User: A tyrosine at the end of a helix, beside a largely hydrophobic loop, marks this site on the EH domain of Schizosaccharomyces pombe UBA domain-containing protein 8.

Target: ERSEYEKEFRENLRGHEDSARPGCMPSSIAKPILLKSSLHYAVLAQIWNLADSAHVGYLEMYQYVIARHLVAICKQYNLIHLPRSLPADVIESAKSE

Starting minibinder: MSALKTELKILELAIKAQMKLYRKLIENGEPSEVFEEALEDGFTIEEIAEELKEKLRQAKKARRKLKRKIKEAA

Computed backbone of the complex, before any changes:
């Protein structure tokens, strides 16, 4: 469902773009979206840290896609703990699309 | 990498991470933030460990099912 997440990114960013960071979704927009999943906040914090690996407080589109995929996987498999980092091939797969 | 194979890789990494969490819990008695509400509700470390062990069993079962789904799709 990558294309659905990309559509979400563009629509939720519309009218809220920061000219200093064009094409990036600030945490003030992204975190409420992730909270709607009903996952425990500590799981969501882990998801955020994996997506915003540079800890800059905003997400590019591919990072948002990663976050949404992680939410879906955590819900589907009832996961409560994630690795501290994602392998480079997983990250590059998200960028290449 | 196919979407299913990426999902499997993430699931395998998550299982490893949860196994490490389980070991830390039984060795050090230090629960993750995820368990803070259970501790406040009066659950013991042993009860939390047993719940985590069951979640690991379910995740490993799901991993086998996903591997089969990938094989059948190939």
């Amino acid at each position: 469902e990558r294309s659905e997440y990309e559509k979400e990114f563009r629509e939720n960013l519309r009218g809220h773009e920061d000219s200093a960071r064009p094409g990036c979704m600030p945490s003030s927009i992204a975190k409420p979206i992730l909270l709607k999943s009903s996952l425990h906040y500590a799981v969501l914090a882990q998801i955020w840290n994996l997506a915003d690996s540079a800890h800059v407080g905003y997400l590019e589109m591919y990072q948002y896609v990663i976050a949404r995929h992680l939410v879906a996987i955590c819900k589907q498999y009832n996961l409560i703990h994630l690795p501290r980092s994602l392998p480079a091939d997983v990250i590059e797969s998200a960028k290449s699309e | 990498m196919s979407a299913l194979k990426t999902e499997l890789k993430i699931l395998e990494l998550a299982i490893k991470a949860q196994m490490k969490l389980y070991r830390k819990l039984i060795e050090n008695g230090e629960p993750s933030e995820v368990f803070e509400e259970a501790l406040e509700d009066g659950f013991t470390i042993e009860e939390i460990a047993e719940e985590l062990k069951e979640k690991l069993r379910q995740a490993k079962k799901a991993r086998r099912k996903l591997k089969r789904k990938i094989k059948e799709a190939a």

How do they meet?

Reply: That tyrosine, Tyr77, lies against the binder's first helix, as do target Ile73, Leu79 and Pro83. The second and third helices gather around the target's loop residue Ile80. All structures and outcomes here are computed, and none is confirmed by experiment.

User: What does Leu52Phe do in the binder's third helix?

Reply: It is predicted to be neutral, so the starting design remains the current lead. Either side chain rests against target Ile80, and the ring adds no new partner. Elsewhere, losses include binder Glu36's hydrogen bond to target Tyr41.

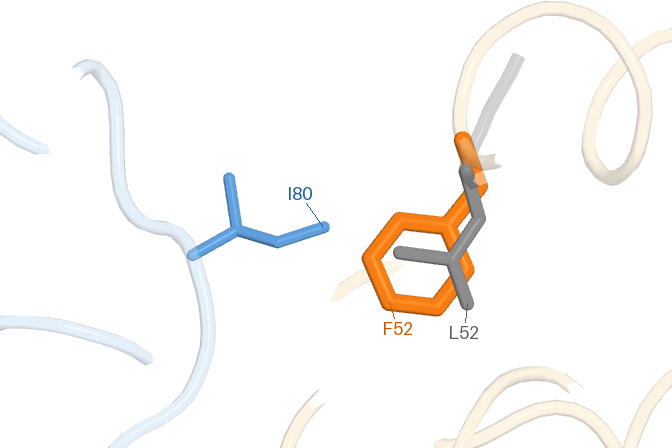
Leu52Phe beside target Ile80, with the old side chain gray, the new one orange and the target blue. Only one of the repeated predictions is pictured each time, with dashes for its possible hydrogen bonds; some don't hold up in repeat predictions, and the text doesn't count them.

User: And Glu33Pro, in the second helix?

Reply: This candidate scores above the start and becomes the current lead. Both residues only graze target His40, Tyr41 and Ala42, so contacts do not explain the gain. Proline restricts the backbone and may steady this part of the binder.

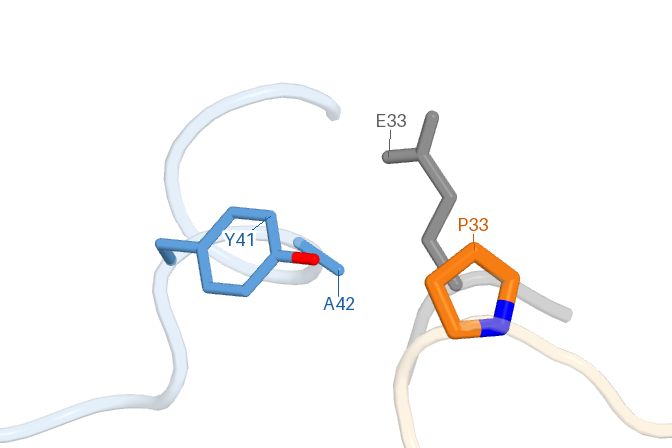
Glu33Pro near target Tyr41 and Ala42.

User: What about Lys9Glu with Val34Phe?

Reply: The pair is predicted to be strongly deleterious and is dropped. In the current lead, first-helix Lys9 forms a salt bridge with target Asp89, and second-helix Val34 touches target Ala42. The candidate cannot be placed reliably on the target. Charge repulsion or crowding by the ring could be responsible, but neither is isolated.

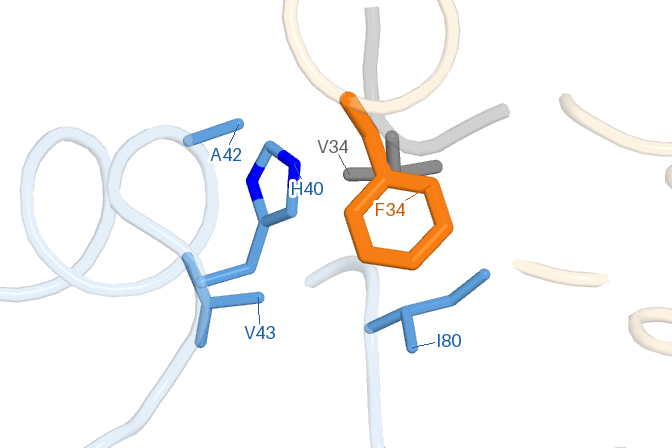
Val34Phe with target His40, Ala42, Val43 and Ile80.

User: How do Gln18Leu and Leu66Arg fare together?

Reply: They score far below the current lead, which stays. Binder Gln18, in the first helix, hydrogen-bonds to the backbone of target Ile80 and His81, while third-helix Leu66 only brushes target Tyr77. Leucine's side chain cannot make those bonds, a plausible cause, though the new binding arrangement is uncertain and the arginine may contribute.

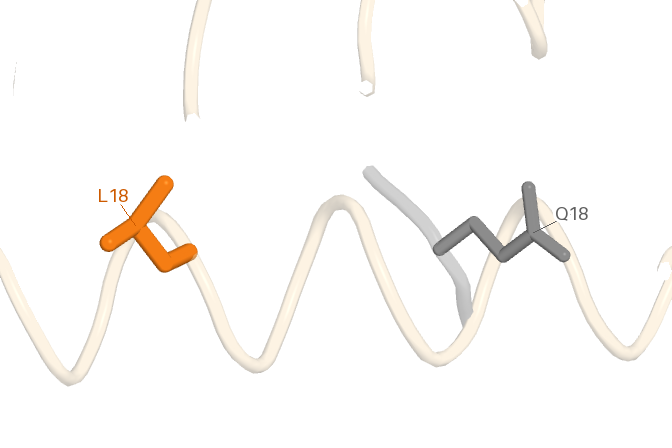
Gln18Leu, with the old binder overlaid on the new pose.

User: What happens with Leu13Ala and Lys55Leu?

Reply: This candidate is expected to be a stronger binder, and both substitutions carry forward. In the first helix, alanine keeps leucine's contact with target Pro83 but gives up Pro87. In the third, lysine hardly reached target Asn78, whereas leucine settles against Ile80. Binder Val34 also gains contact with that isoleucine. Better hydrophobic cover may be the reason, but the credit belongs to the pair.

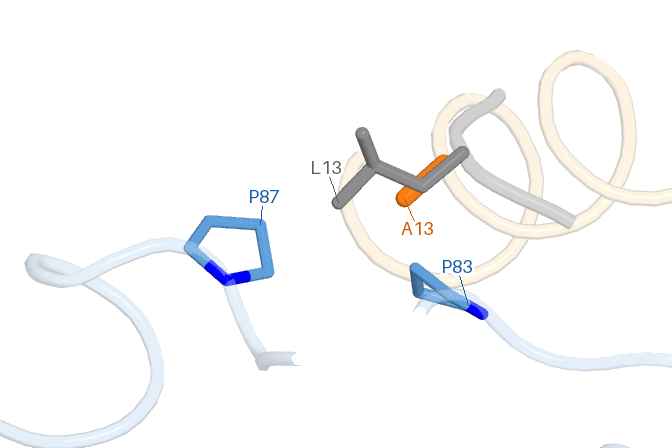
Leu13Ala beside target Pro83 and Pro87.

User: And Ala17Asn with Gln18Thr, in the first helix?

Reply: A much weaker binder is expected, so neither is kept. Binder Ala17 fits against target Leu82 and Pro83, and the candidate has no dependable docked structure. Asparagine may be too large and polar for that spot, and threonine may be too short to reach the target backbone as glutamine does.

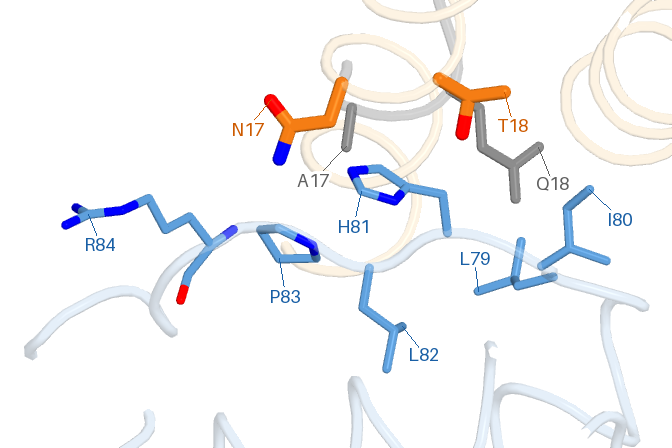
Ala17Asn and Gln18Thr along the target stretch from Leu79 to Arg84.

User: What about Thr6Asn and Glu7His, earlier in that helix?

Reply: The prediction is strongly deleterious, and the current lead stands. Binder Thr6 touches target Val90, while binder Glu7 lies against target Ile73 and hydrogen-bonds to Tyr77. Disturbing that bond could matter, but the new contacts are too uncertain to read, and either substitution could be at fault.

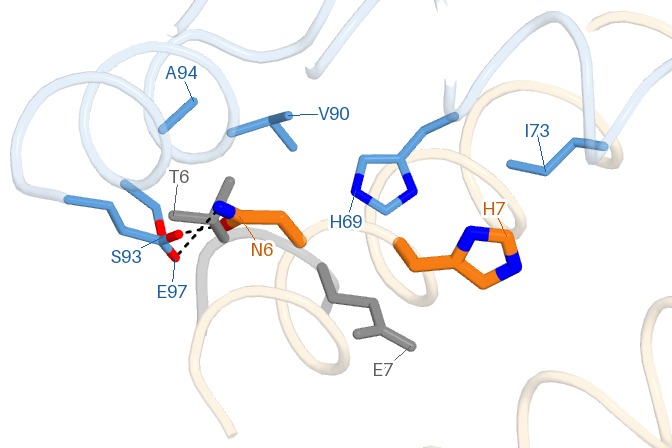
Thr6Asn and Glu7His, with the old binder overlaid on the new pose, near target His69, Ile73, Val90 and Ser93.

User: What does Glu37Ser do in the second helix?

Reply: It scores about level with the current lead and is not adopted. Glutamate only skims target His40, and serine has no lasting partner, which suggests that little depends on this side chain. New hydrogen bonds elsewhere, including binder Ser2 to target Glu97, bring no clear advantage.

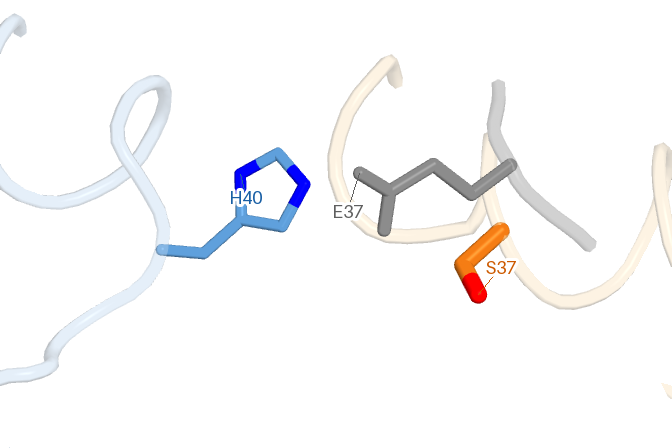
Glu37Ser near target His40.

User: And Ala14Leu, in the first helix?

Reply: This candidate scores far below the current lead and is discarded. The alanine's methyl group sits against target Leu79, and with leucine no trustworthy pose emerges. Because the substitution comes alone, the loss can be assigned to it. There is probably too little room here for leucine, however well it matches the hydrophobic surroundings.

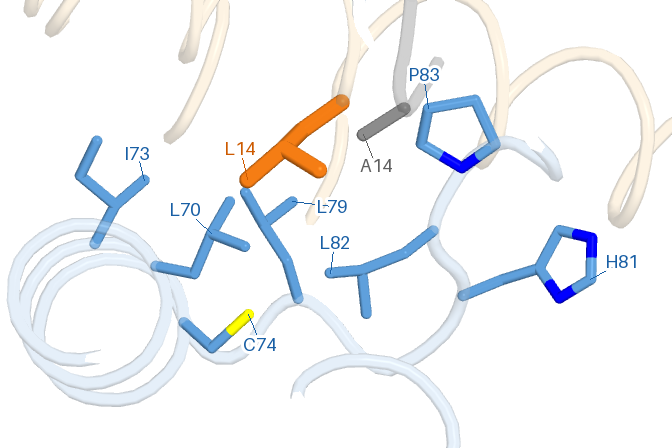
Ala14Leu among target Leu70, Ile73, Cys74, Leu79 and Leu82.

User: How does Leu56Ile fare in the third helix?

Reply: It is predicted to be strongly beneficial and joins the current lead. Neither side chain holds a contact with the target, so direct packing does not explain this. Elsewhere, binder Ala13 reaches target Pro87, and binder Val34 and Glu37 engage target His40. Isoleucine branches closer to the backbone and may adjust how the helices sit together.

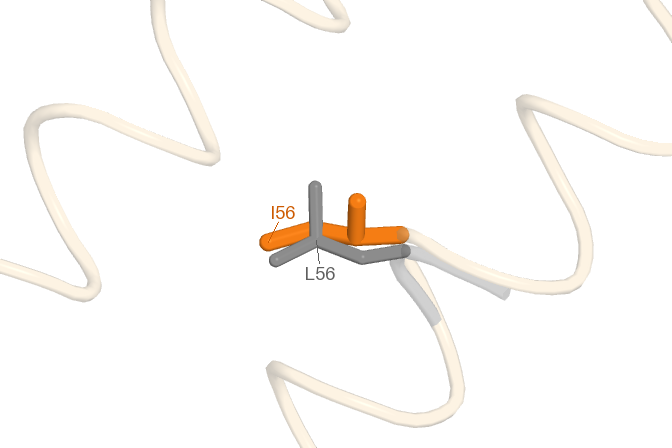
Leu56Ile in the binder.

User: What about Thr6Ala with Asp41Ala?

Reply: Together they score slightly below the current lead and are set aside. Binder Ala6 retains only a trace of threonine's contact with target Val90, and second-helix position 41 has no steady target partner either way. Binder Ala13 loses target Pro87, and binder Val34 loses target His40, which might account for the dip.

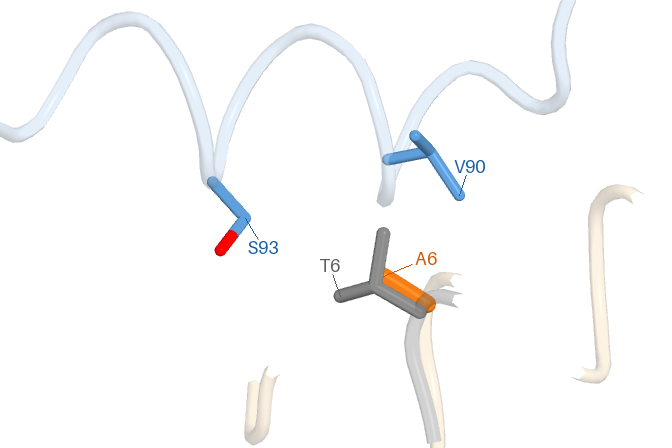
Thr6Ala near target Val90 and Ser93.

User: And Thr6Ala with Leu52Phe?

Reply: This combination is expected to be a stronger binder and becomes the current lead. Binder Ala6 again eases away from target Val90, and Phe52 takes over from leucine against target Ile80. Target His40 gains a hydrogen bond with binder Pro33's backbone and loses one with binder Glu37.

These contacts offer no clear explanation. Leu52Phe is neutral in the starting design, and Thr6Ala belongs to a slightly deleterious pair, so the benefit may depend on their combination or on the substitutions already adopted.

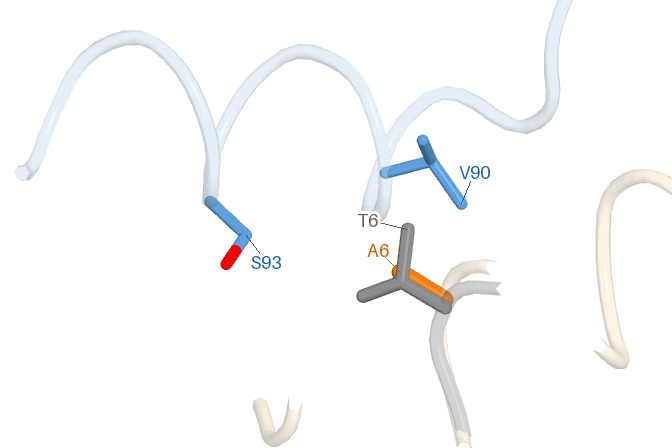
Thr6Ala with target Val90 and Ser93.

User: What does Leu11Met do in the first helix?

Reply: The prediction is neutral, so leucine stays. It spans target Tyr77 and Leu79, while methionine keeps only Tyr77. Binder Ala14 also loses target Leu79, but gains elsewhere, such as binder Glu37's hydrogen bond to target His40, may compensate.

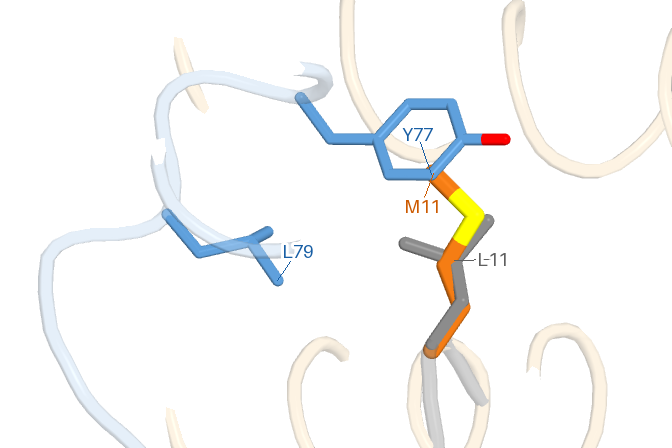
Leu11Met beside target Tyr77 and Leu79.

User: And its neighbor, Ile10Phe?

Reply: A weaker binder is expected, and isoleucine is retained. It touches target Leu70, Ile73 and Val90, while phenylalanine trades Val90 for Leu50, Leu82, Pro83 and Leu86. Meanwhile, binder Met1 loses its packing against target Asp89, Val90 and Ser93. The ring's wider reach may come at the cost of unseating the binder's amino terminus.

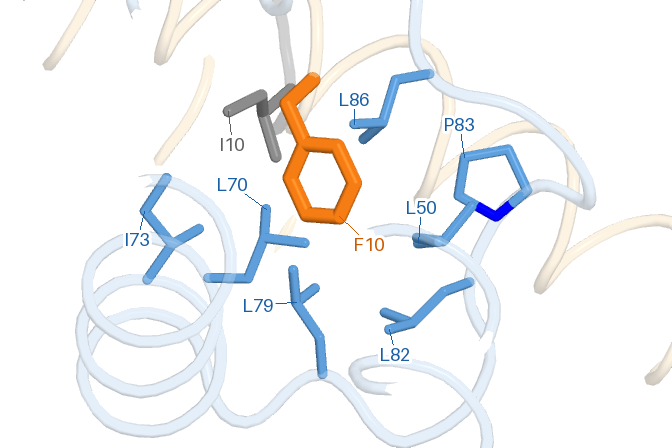
Ile10Phe among target Leu50, Leu70, Ile73, Leu82, Pro83 and Leu86.

User: How does Gln18Asn fare?

Reply: It is predicted to be deleterious, so glutamine stays. Asparagine has the same amide on a shorter chain. It keeps the hydrogen bond to target His81's backbone but loses the one to Ile80, along with the packing against Leu79. Binder Leu55 also parts from target Ile80. Reach therefore seems to matter as well as chemistry.

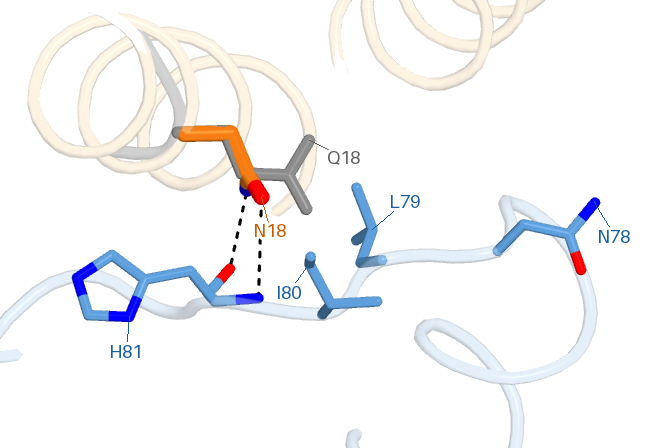
Gln18Asn beside target Asn78, Leu79, Ile80 and His81.

User: Which design comes out best overall?

Reply: The one carrying Thr6Ala, Leu13Ala, Glu33Pro, Leu52Phe, Lys55Leu and Leu56Ile. It scores far above the start, and its interface is predicted with confidence.

Final design: MSALKAELKILEAAIKAQMKLYRKLIENGEPSPVFEEALEDGFTIEEIAEEFKELIRQAKKARRKLKRKIKEAA

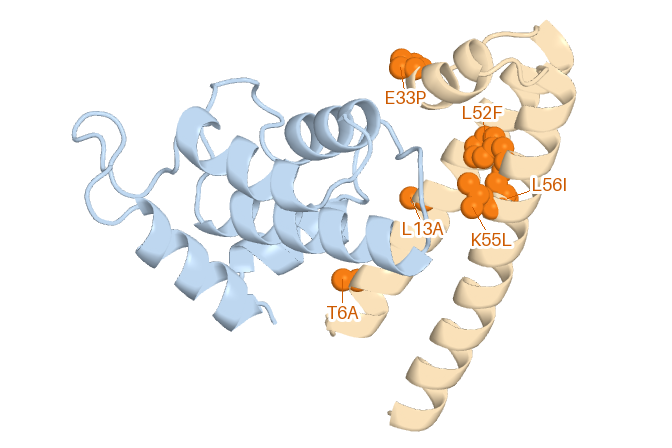
The final complex, with the target pale blue, the binder pale orange and the substituted side chains as orange spheres.

User: What does this target want from a binder?

Reply: The predictions favor a first helix with closely fitted hydrophobic side chains: binder Ile10 against target Leu70 and Ile73, leucine or methionine at 11 against target Tyr77, and small alanines at 14 and 17 against the target loop. Binder Gln18 supplies an amide long enough to bond to that loop's backbone. Binder Glu7 and Lys9 pair with target Tyr77 and Asp89, although they, like Ala17, are tested only in double substitutions.

Around target Ile80, the favored design offers hydrophobic cover from Phe35, Phe52 and Leu55. Binder Pro33 and Ile56 also help, perhaps by shaping the fold. The predictions argue against extra bulk at binder positions 10 and 14, against shortening Gln18 and, more tentatively, against placing an acid opposite target Asp89.